Side-chain replacements in a nanobody against a Sphingomonadales transcriptional regulator

The target is a helix-turn-helix transcriptional regulator from Sphingomonadales, possibly a single domain of the full protein. The site combines strands and loops near its N-terminus with a helical region further along the chain. The binder is a 114-residue nanobody, numbered sequentially rather than by an antibody scheme. All structures are computed, so every effect on binding is a prediction, not a measurement.

Target sequence: MNADWMRTIERAELREGGKLFLLWSDGTAAELEAPSAKGPVTLGEWGHSLEWADGTELGADSLWLETLTAIGRDDARQFLQWRLANGLSLARAADELGLSRRTVAYYSNGTRPVPKAILLACKGWDASHPKRKAA

Starting nanobody: DVQLQESGGGLVQAGGSLRLSCAASGSTDDIIIMGWWRQAPGKEREFVARIDALGDTLLADSVKGRFTISIDSAENTLALQMNRLKPEDTAVYYCFAIGDALYWGQGTQVTVSS

Here is the predicted structure of the unmutated complex.
């Protein structure tokens, strides 16, 4: 969905206890709850997804959001999820929030804590920009 | 639209030091993370180190205490100081950068002889 997403999965391993280990292109490592998919897991092309033998596929976007929660960065997950759900580029989100593009990149990448005030601004933005189908 | 160029690789004896550099050019305003991966022949790629724009670093356990990562933000130049090199550090070292996308360099060979 968002063309400016920049992390890919380098390695994925199913582990004991129903766990899924992920190693990301930036060196981030995390262990998630494995989905109920059956069979071995493999990397999709260029590390943009995981594919199971039973045909289940999970995208790197959703796996990264789960990774942020698993490593204690739910603040970053909330901000990134807000941007992706609204189809906002880094530049457009910066304009909408009155922030620099670089600051939005830090929040979206998870390299900086996202202040509560910014998360509230995202909610306020949603309230003033309700999603409706064009008709 | 970021190009990464590694330099500083070469042949060194065990126990020696090398300093790798990675120069970023092009659309560099959005770069917020830079780092290194390496790959030895016949082995999987191995994470080495990363640094973010706040100076926060992550190093692989295998290189902690021996390697130091730094960045000159004014020049967008990444450095990896490698001390006390071991034969198992022999690999092609790849620079990466994260900004509006993930960018990779073409690699520089490091060979550590015993």
């Amino acid at each position: 969905m968002n063309a400016d997403w920049m992390r890919t999965i380098e390695r994925a391993e199913l582990r004991e206890g129903g766990k899924l280990f992920l190693l990301w292109s930036d060196g981030t490592a995390a262990e998630l709850e494995a989905p109920s998919a059956k069979g071995p897991v493999t990397l999709g092309e260029w590390g943009h997804s995981l594919e199971w033998a039973d045909g289940t596929e999970l995208g790197a976007d959703s796996l990264w959001l789960e990774t942020l929660t698993a490593i204690g960065r739910d603040d970053a997950r909330q901000f990134l999820q807000w941007r992706l759900a609204n189809g906002l580029s880094l530049a457009r989100a910066a304009d909408e929030l009155g922030l620099s593009r670089r600051t939005v990149a830090y929040y979206s990448n998870g390299t900086r804590p996202v202040p509560k005030a910014i998360l509230l601004a995202c909610k306020g933005w949603d309230a003033s920009h309700p999603k409706r189908k064009a008709a | 639209d970021v190009q990464l160029q590694e330099s500083g690789g070469g042949l060194v004896q065990a126990g020696g030091s090398l300093r790798l550099s990675c120069a970023a050019s092009g659309s560099t305003d959005d770069i917020i993370i830079m780092g290194w991966w390496r790959q030895a022949p016949g082995k999987e790629r191995e994470f080495v180190a990363r640094i973010d724009a706040l100076g926060d670093t992550l190093l692989a356990d295998s290189v902690k205490g021996r390697f130091t990562i730094s960045i000159d933000s004014a020049e967008n130049t990444l450095a990896l100081q490698m001390n006390r090199l071991k034969p198992e550090d022999t690999a092609v070292y790849y620079c990466f950068a994260i900004g509006d996308a993930l960018y990779w360099g073409q690699g520089t060979q490091v060979t550590v002889s015993s």

Each variant is built from, and compared with, the best design so far, called the working design. Replacements are always in the binder.

R50A replaces a CDR2 arginine that forms a salt bridge with target Asp26 and hydrogen bonds to the Asp26 backbone and Thr28. The modelled interface deteriorates sharply, and no reliable binding pose emerges. Alanine has neither the charge nor the reach of arginine, which probably matters in this starting arrangement.

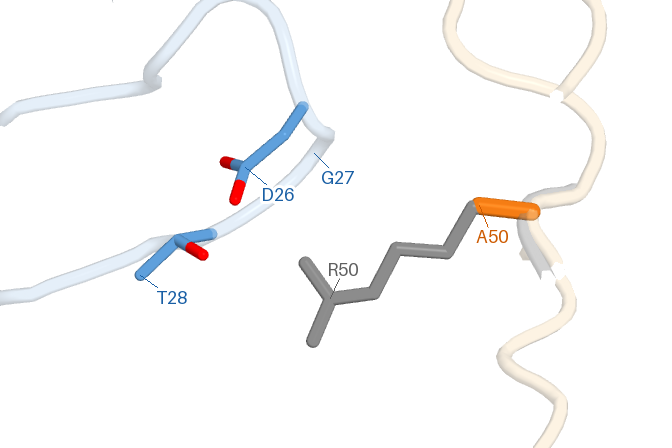
R50A is laid onto the earlier design's pose beside target Asp26, Gly27 and Thr28, with the old side chain gray, the new one orange and target residues blue. Throughout, dashed lines are the polar contacts of just the one model drawn; some don't hold up in repeat predictions, and the text doesn't count them.

D100E and A101L change neighbouring CDR3 residues that only graze target Arg101 and Met6, respectively. The modelled interface improves, and this variant becomes the working design. Glu100 lies against target Leu90 and hydrogen bonds to its backbone, while Leu101 rests on target Trp5. Binder Leu54 and Leu102 gain contact with target Tyr106 and Thr8, respectively, although binder Ile31 loses a backbone hydrogen bond to target Arg102. The longer side chains plausibly reach surface that the shorter ones left uncovered.

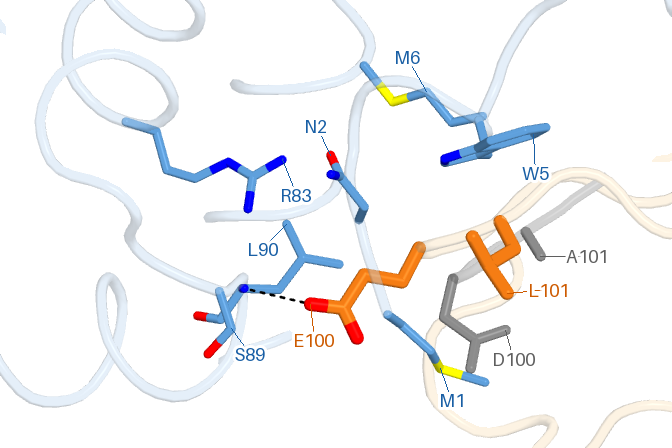
D100E and A101L are shown with target Trp5, Met6, Arg83, Ser89 and Leu90.

D30Y replaces a CDR1 aspartate that contacts target Leu90 and forms a salt bridge with target Arg101. Here the modelled interface deteriorates. Tyrosine still lies against Arg101, but the charge pairing and the Leu90 contact are gone, suggesting that an acid suits this basic patch better than an aromatic ring.

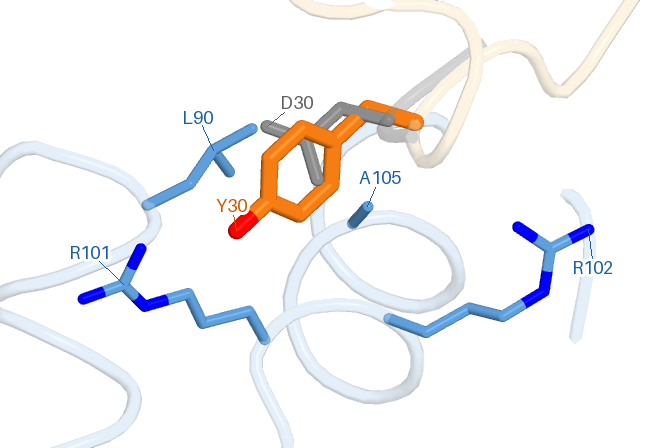
D30Y is shown with target Leu90, Arg101, Arg102 and Ala105.

E100D shortens the glutamate that touches and hydrogen bonds to target Leu90. The modelled interface is essentially unchanged, and the working design keeps Glu100. Aspartate loses Leu90 and merely brushes target Met6. Because this reversal costs so little, the earlier gain probably owes more to A101L.

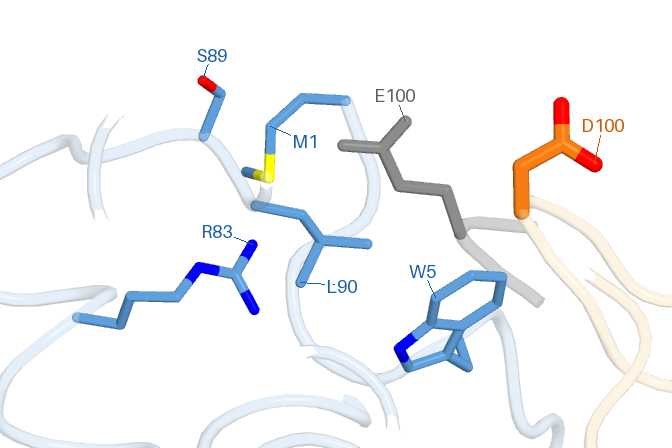
E100D is shown with target Arg83, Ser89 and Leu90.

L54T and L102Y replace two leucines. Leu54 in CDR2 contacts target Tyr106 and Arg112, while Leu102 in CDR3 contacts target Met6 and Thr8 and pairs its backbone with that of Trp5. The pair makes the modelled interface deteriorate. Thr54 scarcely reaches its partners, and Tyr102 trades the leucine's contacts for packing and a hydrogen bond at target Ser25. Binder Glu100 also shifts its packing from target Leu90 to Arg101. Lost packing at either replaced position could be responsible.

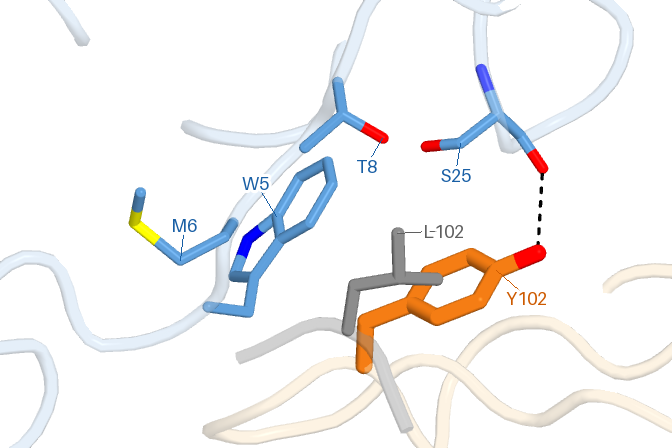
L102Y is shown with target Trp5, Met6, Thr8 and Ser25.

L102I changes only the shape of the side chain lying on target Met6 and Thr8. The modelled interface deteriorates markedly. Isoleucine makes only marginal contact with target Met6 and Ser25, and the backbone bond to Trp5 disappears. Branching next to the backbone probably prevents the close fit that leucine achieves, so hydrophobicity alone seems insufficient.

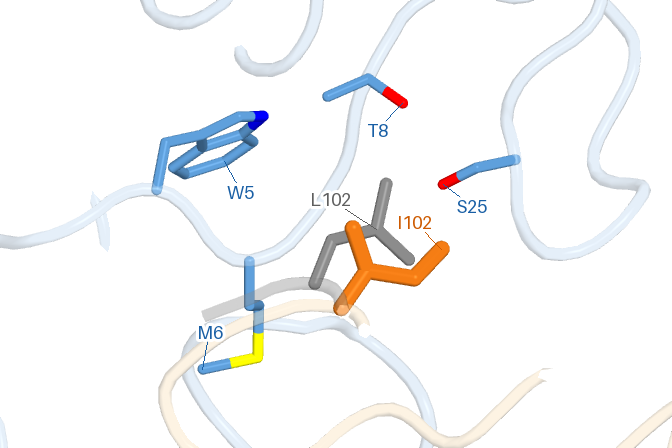
L102I is shown with target Trp5, Met6, Thr8 and Ser25.

L54R and L102F replace the leucine on target Tyr106 and Arg112 and the leucine on target Met6 and Thr8. A large deterioration of the modelled interface follows, leaving no dependable pose. Arg54 may be repelled by target Arg112, and Phe102 may be too bulky, but the two effects cannot be separated.

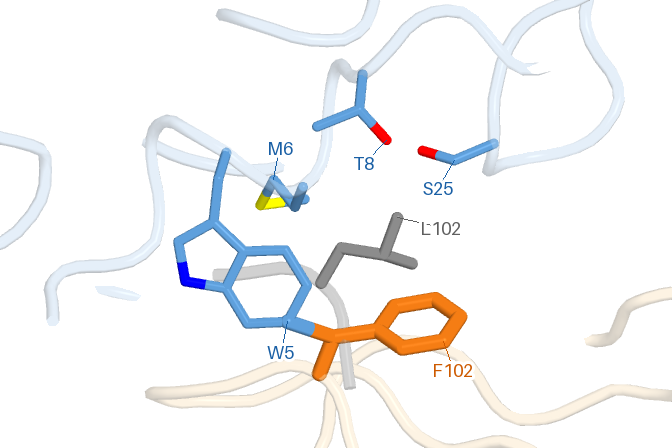
L102F is shown with target Trp5, Met6, Thr8 and Ser25.

I31L and I32V alter CDR1, where Ile31 grazes target Arg102 and Ile32 sits against target Ala105, Tyr106, Asn109 and Thr111. With both in place the modelled interface improves, and they enter the working design. The new residues keep the same partners, so local contacts do not explain the gain. Further away, binder Leu102 adds packing on target Ala3 and Arg7 and a backbone bond with Ala3, which may reflect a small resettling of the nanobody.

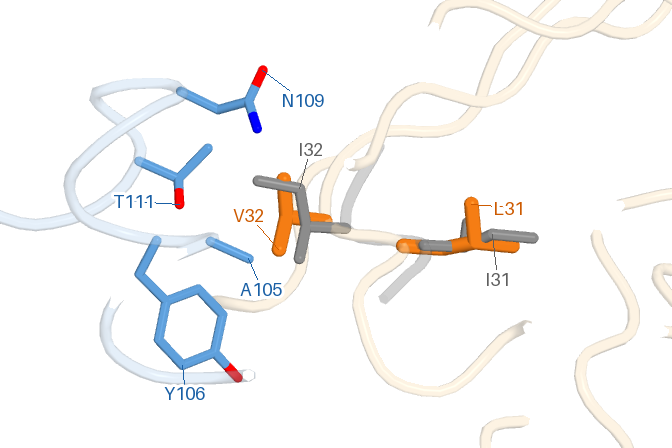
I32V and I31L are shown with target Ala105, Tyr106, Asn109 and Thr111.

D52T and L101G replace the CDR2 aspartate against target Thr111 and the CDR3 leucine against target Trp5. The modelled interface holds about level, and the working design stays as it is. Thr52 keeps the Thr111 contact, whereas Gly101 only skims target Ala3 to Met6. Binder Leu58 gains contact with target Gly27, and binder Arg50 loses its bonds to Asp26 and Thr28. Gains and losses may be cancelling.

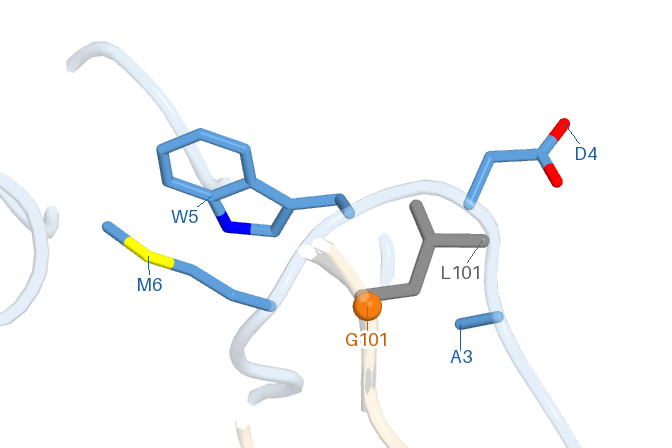
L101G is shown with target Ala3, Asp4, Trp5 and Met6.

G99Y and L102V replace a CDR3 glycine whose backbone hydrogen bonds to target Asn109 and the leucine that now contacts target Ala3 and Trp5 to Thr8. The modelled interface deteriorates severely, with no credible pose. Tyrosine may not fit where glycine approaches so closely, and valine branches next to the backbone as isoleucine does. Either could account for the loss.

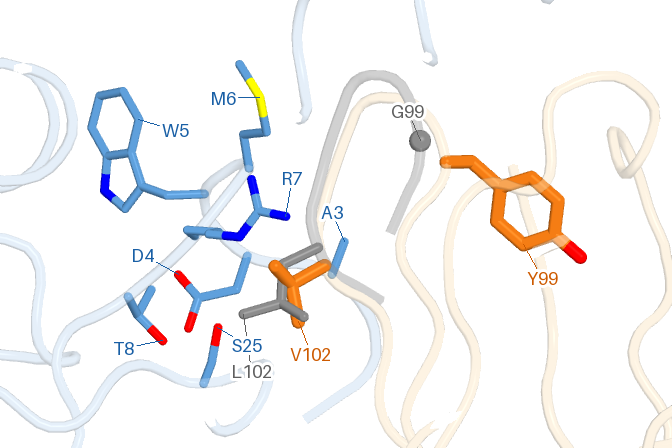
L102V and G99Y are shown with target Ala3 to Thr8 and Ser25.

L54E and E100F replace the leucine against target Arg112 and the glutamate bonded to the backbone of target Leu90. This combination makes the modelled interface deteriorate greatly, and its pose is uncertain. Glutamate could in principle pair with Arg112, but it gives up hydrophobic surface, while phenylalanine puts a large ring where an acid lay near target arginines. Their separate contributions are unknown.

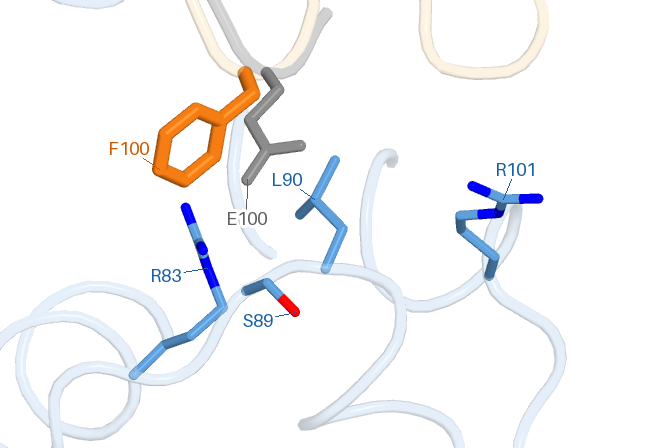
E100F is shown with target Arg83, Ser89, Leu90 and Arg101.

A53G removes a CDR2 methyl group that touches target Tyr106. The modelled interface shows no appreciable change, and Ala53 is retained. Glycine has little contact with Tyr106, while binder Glu100 gains contact with target Ser89. The methyl group appears to contribute little.

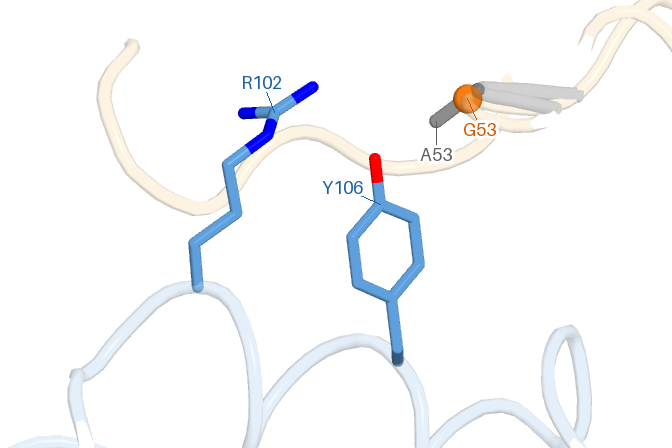
A53G is shown with target Arg102 and Tyr106.

G99Q and L101A replace the glycine bonded to target Asn109 and the leucine on target Trp5. Together they make the modelled interface deteriorate steeply. Gln99 loses the hydrogen bond, Ala101 only skims the N-terminal strand, and binder Asp30, Ile98 and Leu102 lose contact with target Leu90, Met6 and Arg7, respectively. Since glycine at 101 was tolerated alongside D52T, crowding at 99 is the likelier cause, though it is not isolated.

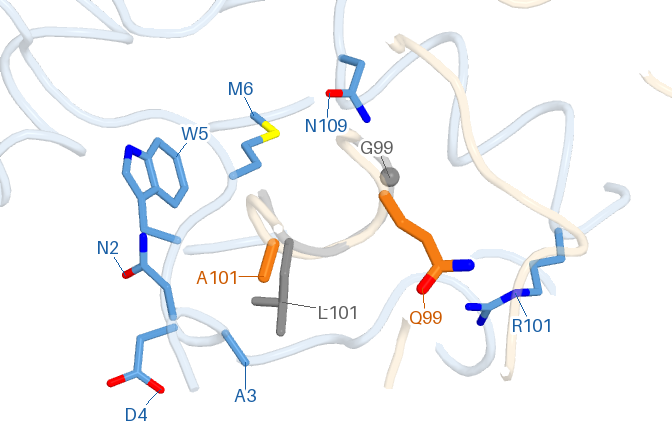
L101A and G99Q are shown with target Asn2 to Met6, Arg101 and Asn109.

V32Q and L102V replace the valine against target Ala105, Tyr106, Asn109 and Thr111 and the leucine along the target's N-terminal strand. The modelled interface deteriorates by a wide margin. Gln32 forms a hydrogen bond to Asn109 but loses Thr111. Val102 loses the backbone pairing and keeps only glancing contacts, and binder Glu100 no longer bonds to target Leu90. The resemblance to L102I points to the valine, without excluding an effect of the glutamine.

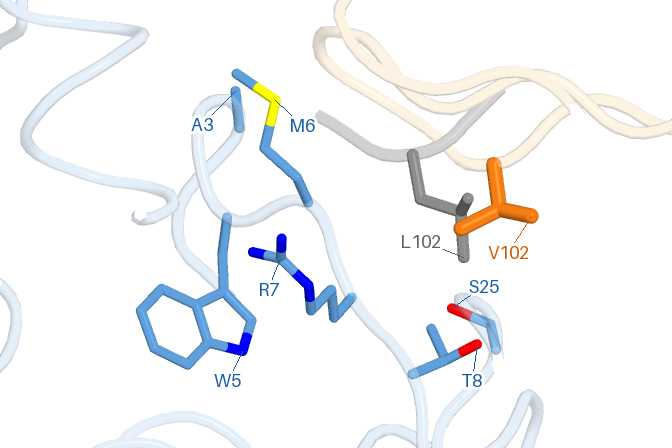
L102V is shown with target Ala3, Trp5, Met6, Arg7, Thr8 and Ser25.

D52T, on its own, replaces the aspartate against target Thr111. The modelled interface improves, and the replacement joins the working design. Threonine keeps that contact, and binder Leu58 and Glu100 gain contact with target Gly27 and Ser89, respectively. A neutral side chain may be easier to bury here than a charged one. Binder Arg50 again loses its bonds to Asp26 and Thr28, so these appear dispensable in this setting. The result also suggests that L101G offset a benefit in the earlier pairing.

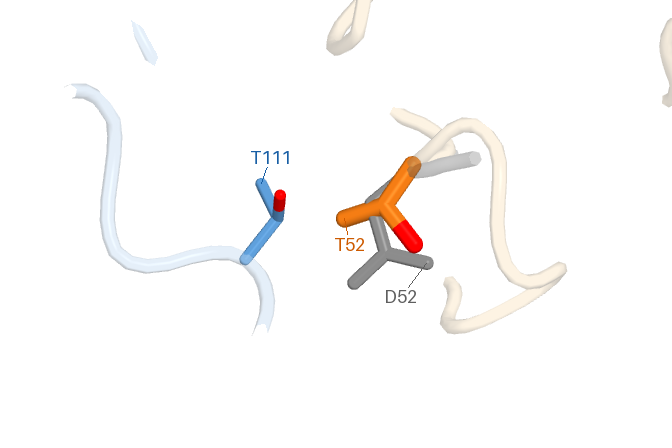
D52T is shown with target Thr111.

The best design overall carries I31L, I32V, D52T, D100E and A101L. Its modelled interface is much improved over the start and is predicted with confidence.

Final nanobody: DVQLQESGGGLVQAGGSLRLSCAASGSTDDLVIMGWWRQAPGKEREFVARITALGDTLLADSVKGRFTISIDSAENTLALQMNRLKPEDTAVYYCFAIGELLYWGQGTQVTVSS

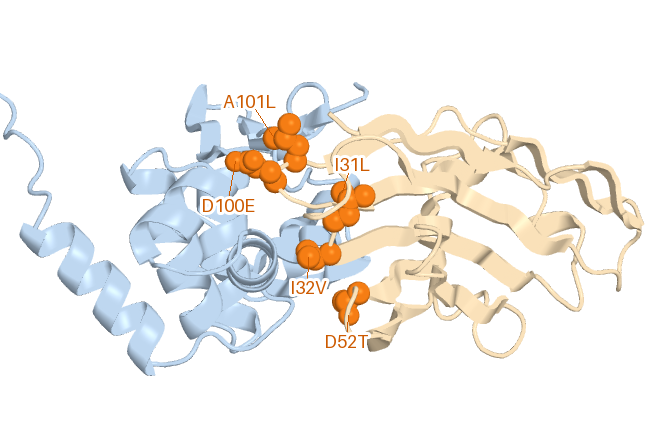
The whole final complex is shown with the target pale blue, the binder pale orange and side chains that differ from the start as orange spheres.

Against this target, the predictions favor a CDR3 that lies closely along the N-terminal strand. Binder Leu102 is the clearest requirement, pairing its backbone with target Asp4 and Trp5 and packing on Asp4 and Met6 to Thr8 in the final model. Every variant that puts a beta-branched or aromatic residue there fares worse, although only isoleucine is tested alone. Leucine is also favored at binder position 101, glycine at 99 beside target Asn109, and either acid at 100, where glutamate ends up in a salt bridge with target Arg83.

On the helical side, the predictions favor binder Asp30 against target Arg101, the aliphatic pair Leu31 and Val32, and neutral Thr52 against target Thr111. Leu54 on target Tyr106 is best kept, on evidence from paired replacements only, whereas position 53 accepts alanine or glycine. Binder framework residues Trp37, Arg45 and Phe47, never varied, contact target Glu10, Leu23 and Ser25 to Gly27. The changes to avoid are any substitute for Leu102, tyrosine in place of Asp30, probably bulk at 99, and truncation of Arg50, which is costly in the starting design even though its polar contacts later lapse.